The target is oxaloacetate tautomerase, or possibly one domain of it, with this sequence: MRGEEPNLPKQADVGYRAVNALTGQGDPIMVPADATEMLQYQGEVVVVIGKECRNVSEAESLDYVLGYTIGNDVSERTWQRNDRTMWRAKNTDTFKPMGPWIATDLDPDELHVTIQVNERVVGDYDLYTAIFGVREYISKMSHYLTLVPGDILWMGTDGATENMKDGDVCDITVNGIGTLSNPVVWGKA

The starting design is a minibinder of 66 residues: RPYEVHVDKDGRLVIDLAGLKPSPESFRRLLRAFAEAFAEVEAEGDTDPETKARRFAEKVDEILAR

Predicted complex (target, then binder):
């Protein structure tokens, strides 16, 4: 989970996010005035659970998926480093843009994520290159907690991330889904 | 309605979130309704994507009315 150095886990790991942080296509990412310059995007595929799912195998796991959408796991890295729980680093209102739509019947092994800031490509990756894939996360989580219809699983990002600034527009494109686009608006002190 | 449903060029059902601005309380209810409606339509066994999209929207409305 550290943004500046890959720390490859030996097993899948999960962090929770607050629903208040969700915002939609086109809505501004509203950054508190006391945020540092270390405000970064994380373009991610989001899995929407379609069926109650407990104790399922990896082979069965995709049967429980409604579909896929796009997320931006906006992170303030100074807060992330300094706050043990990462609460405001990850969960400040608007820090979880999601959308623009849920596409059903996709193959997660074929999904490619492209991230642009002001139309400059700043990252891209294939979802299948993730150390832990959609099937593994669903199966692993389902052995400890019941996933219910409408639960959303954010699959994580790959590659280095960069800072965003006031006035930037972040676009995340996934083939088969579309483009999630959100402007950055920095609050005044 | 905070969403629209259509069939894309590849025949897939797409749920356009039209403005993902439901209240925090309604967000979870809406996603659950989508998931339940999709499962019910799939269980009906229809193969026509446009019929499935229409049935999906009907079922979402039914579930949200419960």
């Amino acid at each position: 989970m550290r943004g500046e150095e890959p720390n490859l886990p030996k097993q899948a790991d999960v962090g929770y996010r607050a629903v208040n942080a969700l915002t939609g296509q086109g809505d501004p990412i509203m950054v508190p005035a006391d945020a540092t310059e270390m405000l970064q995007y994380q373009g991610e595929v989001v899995v929407v659970i379609g069926k109650e799912c407990r104790n399922v195998s990896e082979a069965e796991s995709l049967d429980y998926v409604l579909g896929y959408t796009i997320g931006n796991d906006v992170s303030e890295r100074t807060w992330q480093r300094n706050d043990r729980t990462m609460w405001r680093a990850k969960n400040t209102d608007t820090f979880k843009p999601m959308g623009p739509w849920i596409a059903t019947d996709l193959d997660p092994d074929e999904l490619h994520v492209t991230i642009q800031v002001n139309e400059r490509v700043v990252g891209d990756y294939d979802l299948y290159t993730a150390i832990f894939g959609v099937r593994e996360y669903i199966s692993k989580m389902s052995h400890y907690l019941t996933l219910v219809p409408g639960d959303i699983l954010w699959m994580g990002t790959d590659g280095a991330t960069e800072n965003m600034k006031d006035g930037d527009v972040c676009d995340i494109t996934v083939n088969g889904i579309g483009t999630l686009s959100n402007p950055v608006v920095w609050g005044k002190a | 309605r905070p969403y629209e449903v259509h069939v894309d060029k590849d025949g897939r059902l797409v749920i356009d979130l039209a403005g993902l601005k439901p209240s925090p309380e309604s967000f979870r209810r809406l996603l659950r309704a989508f998931a339940e409606a999709f499962a019910e339509v799939e269980a009906e066994g229809d193969t026509d994507p446009e019929t499935k999209a229409r049935r999906f929207a009907e079922k979402v409305d039914e579930i949200l009315a419960r």

The binder sits on the target by way of a strand and a helix. Its second strand and the following loop run beside the target, with L13, I15 and L17 making backbone hydrogen bonds to the target's T104, I102 and P100, respectively. Binder V14 and D16 lie against the target's W101, and binder K21 forms a salt bridge with the target's D27.

The binder's first helix supplies a mostly nonpolar face. P24 meets the target's V19, F27 its L22 and M98, L31 its G150, F34 its I102, A35 its G50 and P149, and F38 its L66 and T104.

All structures and binding effects here are computed, not measured. Each trial is compared with the reference, the best design so far, which at first is the starting design. Replacements always refer to binder residues.

Is the R12->S variant predicted to weaken or strengthen the binder's association with the target?

Result: It does neither, and the reference stays. On the binder's second strand, R12 rests against the target's D105 and L106. Serine gives up that packing and hydrogen bonds to D105. The two interactions may be worth about the same, or this position may simply contribute little.

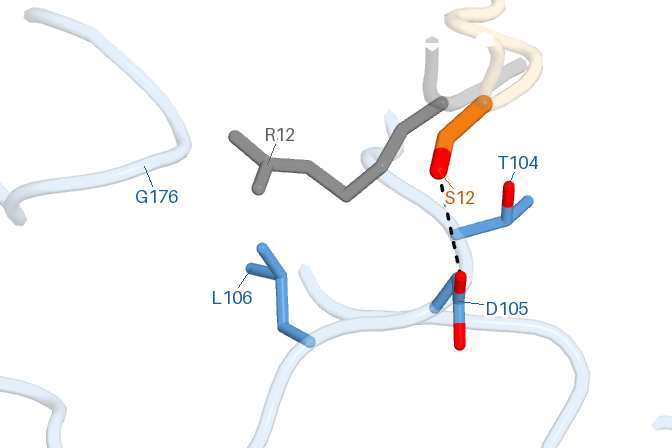
R12->S near the target's T104, D105 and L106, with the old side chain in gray, the new one in orange and target residues in blue. The close-ups each come from a single predicted structure, whose polar contacts are dashed; the description keeps to bonds found in a majority of the models.

What is the predicted effect of H6->W on binding?

Result: Neutral, so tryptophan is not kept. H6, on the binder's first strand, has no steady contact with the target, while the larger W6 reaches the target's W101. Aromatic rings often pack well together, but this added contact brings no evident benefit.

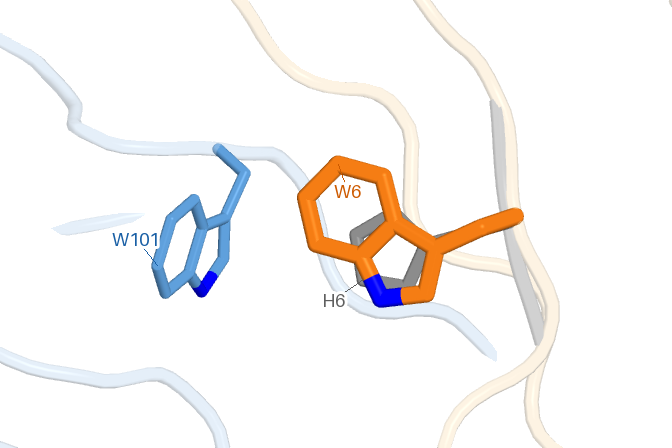
H6->W beside the target's W101.

Is the A18->T variant expected to be affinity-enhancing, affinity-reducing or neutral?

Result: Affinity-enhancing, by a large margin, and it becomes the reference. A18 lies in the loop after the binder's second strand and makes no lasting target contact. Threonine only brushes the target's Q25, P100 and W101, which hardly explains so large a gain. Its branched side chain may help settle the loop beside the paired strand, though that is an inference.

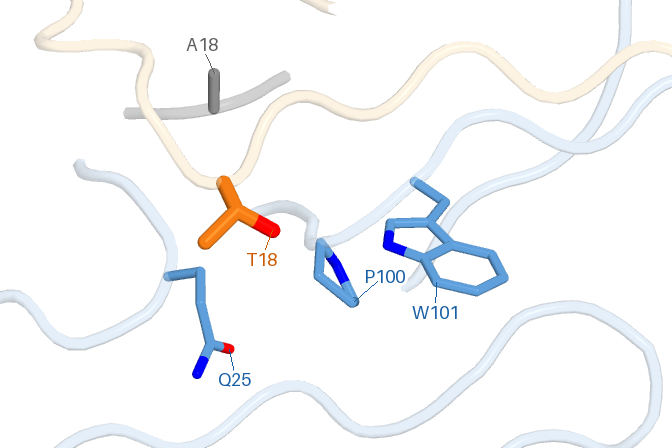
A18->T with the target's Q25, P100 and W101.

Does F34->L weaken or strengthen the modelled association?

Result: It weakens it greatly and is dropped. F34 projects from the binder's first helix onto the target's I102. Leucine only grazes I102 and L66, and new packing between binder T18 and the target's P100 does not make up the difference. Leucine is hydrophobic too, so the loss probably reflects the reach and flat shape of the missing ring.

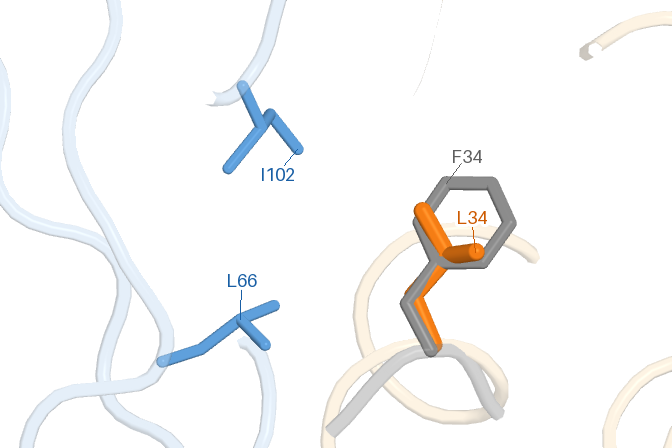
F34->L near the target's L66 and I102.

How is R32->F predicted to affect binding?

Result: Neutral, leaving the reference as it is. R32, on the binder's first helix, makes glancing contact with the target's P149 and G150. Phenylalanine settles against P149, a reasonable partner for a ring, but binder K21 loses its salt bridge to the target's D27. The changes may offset each other, or both may be minor.

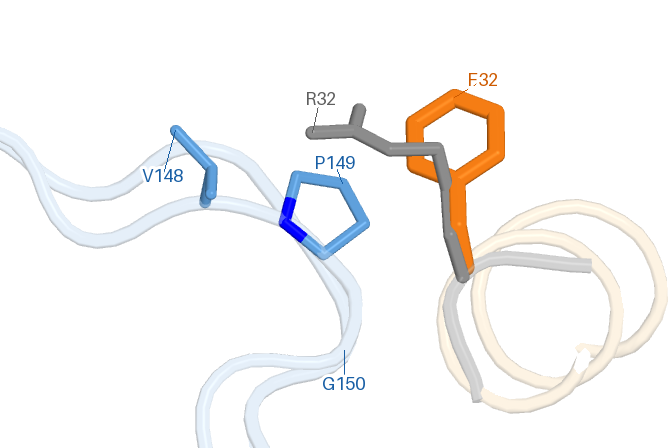
R32->F beside the target's V148, P149 and G150.

How does the variant with I15->F and F27->Y classify in predicted affinity: enhancing, reducing or neutral?

Result: Strongly affinity-reducing, and neither replacement is kept. On the binder's second strand, I15 packs against the target's I102 and shares a backbone hydrogen bond with it. F15 keeps both interactions and extends to the target's L66 and T104. On the first helix, Y27 meets the target's L22 and M98 just as F27 does, and binder T18 gains contact with the target's P100.

These contacts do not explain the loss. F15 may crowd the region used by binder F34 and F38, or the hydroxyl of Y27 may suit its nonpolar neighbors poorly. The trial cannot separate the two.

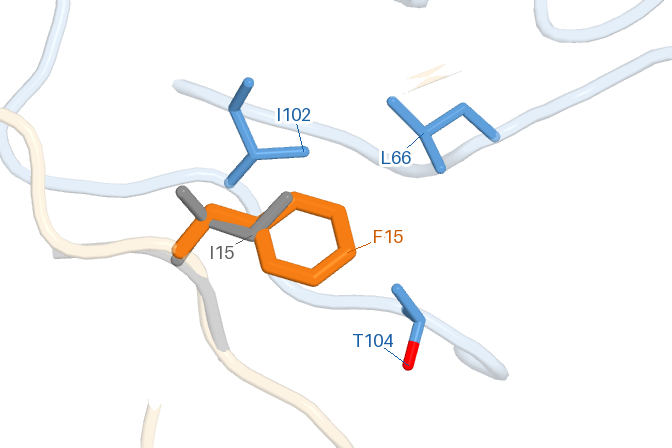
I15->F with the target's L66, I102 and T104.

Is F34->Y expected to weaken or strengthen the binder's hold on the target?

Result: It weakens it sharply, so F34 stays. Like leucine, tyrosine trades firm packing on the target's I102 for a light touch on I102 and L66. The binder's loop gains contacts, L17 with the target's P100 and W101 and T18 with its Q25, without rescuing the design. A ring alone is evidently not enough. Taken together, the two replacements suggest a snug, nonpolar site that fits phenylalanine and has little tolerance for an added hydroxyl.

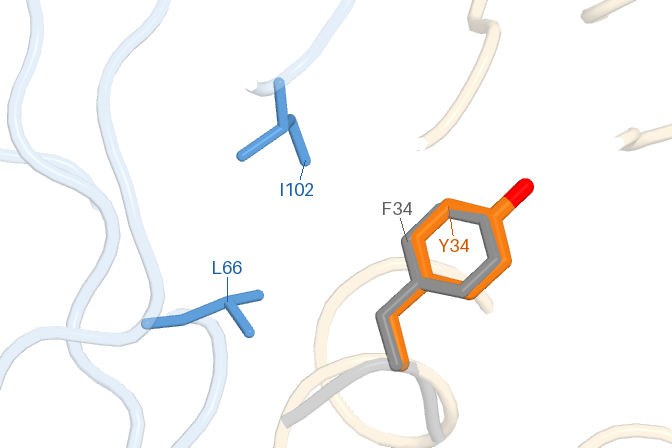
F34->Y near the target's L66 and I102.

What is the computed effect on binding of V14->Y together with F38->T?

Result: Negative, heavily so, and the pair is discarded. V14, on the binder's second strand, touches the target's W101. Tyrosine adds packing on the target's A103 and a hydrogen bond to its G176 backbone. On the first helix, shrinking F38 to threonine keeps contact with the target's L66 but loses T104.

Elsewhere, binder R12 gains packing and a hydrogen bond with the target's T104, and binder F27 reaches its V19. However, binder I15 and F34 both stop packing on the target's I102. That loss of central nonpolar contact may outweigh the additions, and either replacement could cause it.

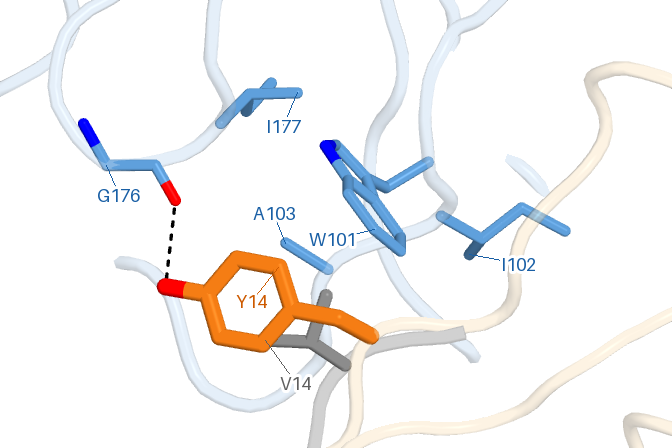
V14->Y with the target's W101, I102, A103, G176 and I177.

Do the predictions class A35->E as affinity-enhancing, affinity-reducing or neutral?

Result: Affinity-reducing, to a large degree, and alanine is retained. A35 sits where the binder's first helix lies against the target's G50 and P149. The glutamate variant cannot be placed on the target with confidence, so its contacts are unknown. A likely reason is that a spot suited to one methyl group cannot take a longer, charged side chain.

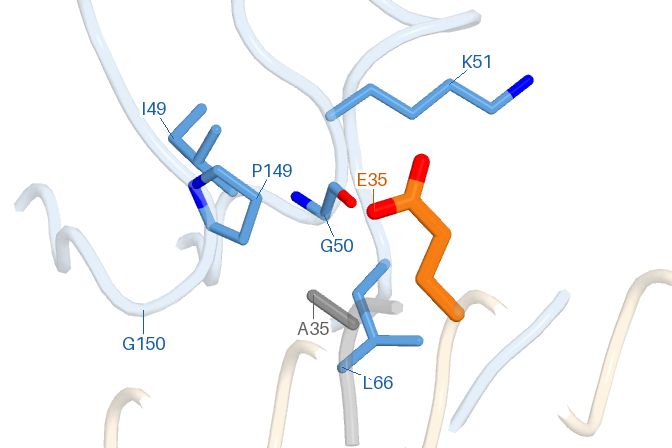
A35->E near the target's G50, K51, P149 and G150.

Do L17->P and F38->Y together weaken or strengthen the predicted association?

Result: They weaken it, and the reference is unchanged. Just past the binder's second strand, L17 makes a backbone hydrogen bond to the target's P100 and packs on its I102. P17 loses both and leans on the target's W101. Proline has no backbone NH to donate, which accounts for the missing bond.

On the first helix, Y38 keeps the contacts of F38 with the target's L66 and T104, while binder I15 shifts from the target's I102 to L66. Proline is a plausible cause of the loss, but the tyrosine may share in it.

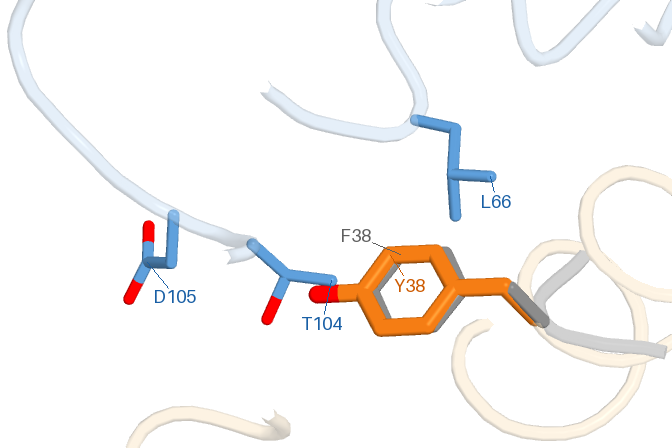
F38->Y beside the target's L66, T104 and D105.

What do V14->W and R32->Q do to modelled binding?

Result: Negative, by a wide margin, and neither is carried forward. Where V14 touches only the target's W101, tryptophan also spreads over A103, G176 and I177. Q32 skims the target's P149 and G150 as arginine does. Binder R12 gains packing and a hydrogen bond with the target's T104, and binder T18 meets its Q25.

The added contacts do not explain the outcome. Since position 32 tolerates phenylalanine, suspicion falls more on W14, whose bulk may disturb the way the strand sits, but it is not tested alone.

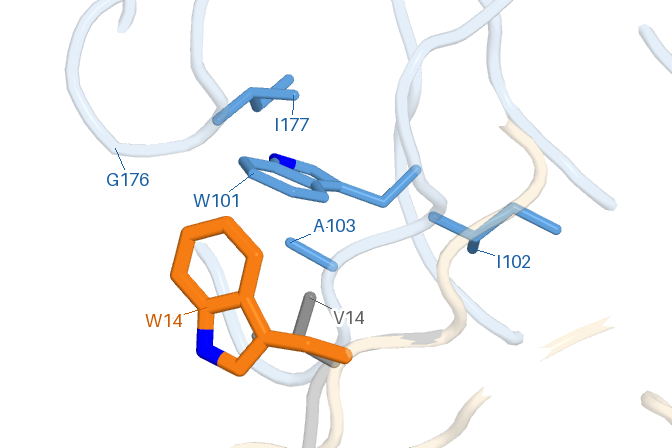
V14->W with the target's W101, A103, G176 and I177.

Is P22->G predicted to enhance affinity, reduce it or leave it alone?

Result: Affinity-enhancing, and this variant, which also carries T18, becomes the reference. P22 lies in the loop leading into the binder's first helix and rests on the target's T23. Glycine exchanges that contact for a backbone hydrogen bond to the target's D27. Binder T18 now packs on the target's Q25 and P100, and binder F27 on its T23. Glycine offers both a backbone NH and a freedom of shape that proline lacks, which probably lets this loop fit the target's loop more closely.

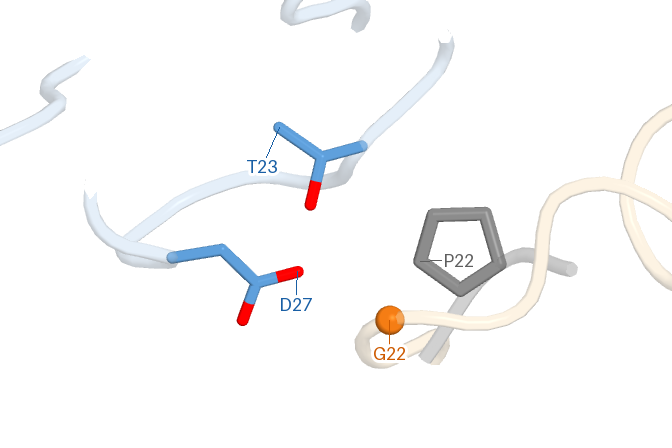
P22->G near the target's T23 and D27, with the old binder laid onto the new pose.

Does the F27->R variant weaken or strengthen the computed association?

Result: It does neither, and F27 remains. From the binder's first helix, F27 covers the target's L22, T23, G24 and M98. Arginine keeps only T23 but forms a salt bridge with the target's D27. Neighboring binder R28 gains packing on the target's V19 and a salt bridge with its D151. Charge pairing seems to compensate for the lost nonpolar contact.

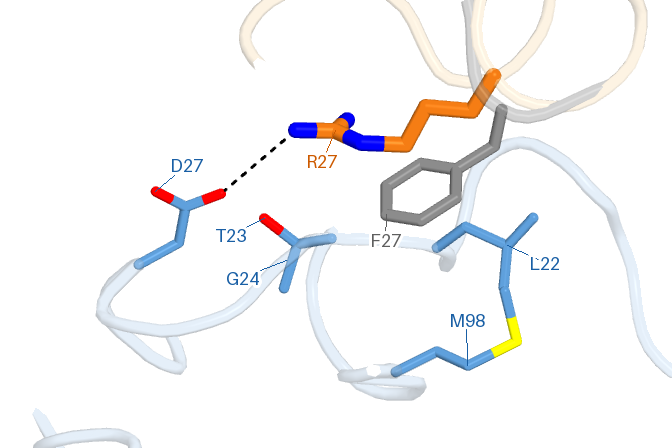
F27->R with the target's L22, T23, G24, D27 and M98.

What effect is expected on binding from V14->Y combined with F38->V?

Result: Strongly negative, so both are set aside. Y14 again adds the target's A103 and a hydrogen bond to its G176 backbone to valine's contact with W101. V38, though smaller than phenylalanine, still touches the target's L66 and T104. Binder R12 again engages the target's T104, while binder I15 loses its packing on the target's I102, and binder T18 loses Q25 and P100.

All three variants with a large aromatic at position 14 fare much worse and show the same change at R12, hinting at a shifted strand. Each has a second replacement, however, and here the loss of the F38 ring may matter too.

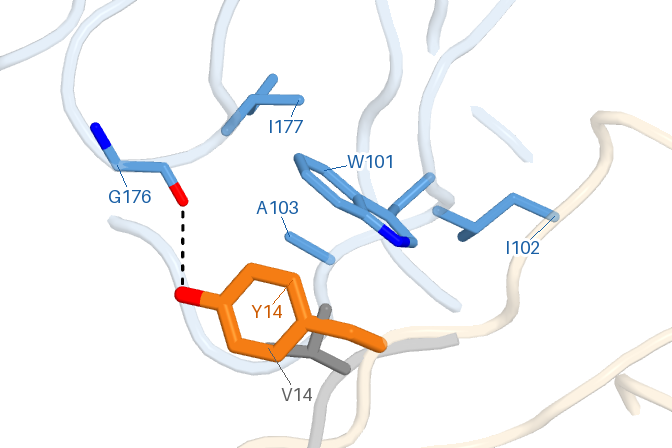
V14->Y beside the target's W101, I102, A103, G176 and I177.

Is the variant with L13->I and A57->V predicted to be affinity-enhancing, affinity-reducing or neutral?

Result: Affinity-enhancing, and both replacements enter the reference. On the binder's second strand, I13 keeps the backbone hydrogen bonds that L13 makes with the target's T104 but no longer packs against it. Position 57, on the second helix, has no steady target contact as either alanine or valine. The contacts therefore do not explain the gain. Isoleucine favors strands, and valine might improve the binder's internal packing, but neither can be credited alone.

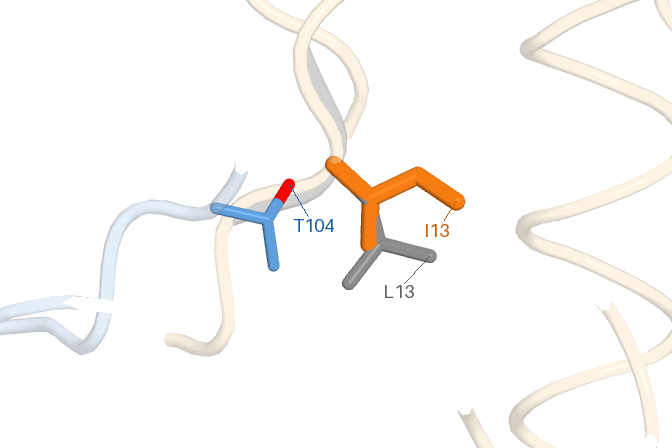
L13->I beside the target's T104.

The best design overall carries L13->I, A18->T, P22->G and A57->V. It is predicted to bind far better than the start, with a confidently modelled interface. Its sequence is: RPYEVHVDKDGRIVIDLTGLKGSPESFRRLLRAFAEAFAEVEAEGDTDPETKARRFVEKVDEILAR

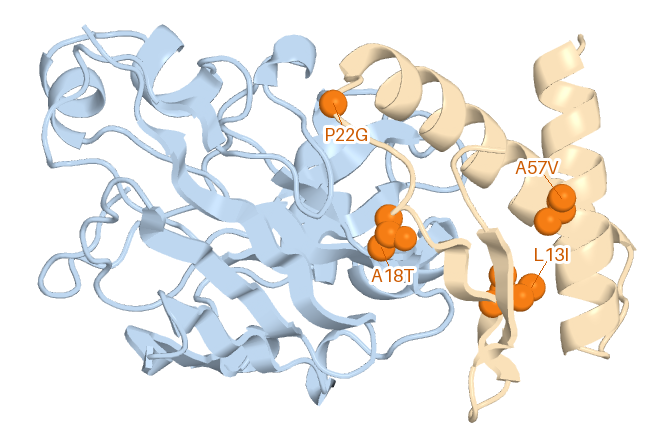
The whole final complex, with the target in pale blue, the binder in pale orange and the side chains that differ from the start as orange spheres.

For this target, the predictions favor a binder whose positions 13, 15 and 17 form backbone hydrogen bonds with the target's T104, I102 and P100. Around the target's I102 they favor nonpolar side chains of the right size: isoleucine at 15, leucine at 17 and especially phenylalanine at 34. Alanine suits position 35, against the target's G50 and P149. Valine at 14 and phenylalanine at 38 are the safer choices, although neither is changed alone.

In the binder's loop, the predictions favor threonine at 18, beside the target's Q25 and P100, and glycine at 22, whose backbone can bond to the target's D27. Isoleucine at 13 and valine at 57 are favored as a pair. Positions 6, 12 and 32 tolerate the replacements tried, and 27 accepts either a nonpolar ring or an arginine that pairs with the target's D27.

The clearest things to avoid are leucine or tyrosine at 34 and glutamate at 35. Large aromatics at 14 or 15, tyrosine at 27 and proline at 17 are also suspect, on the evidence of paired replacements only. Extra contacts from a bigger side chain do not by themselves mean better predicted binding here.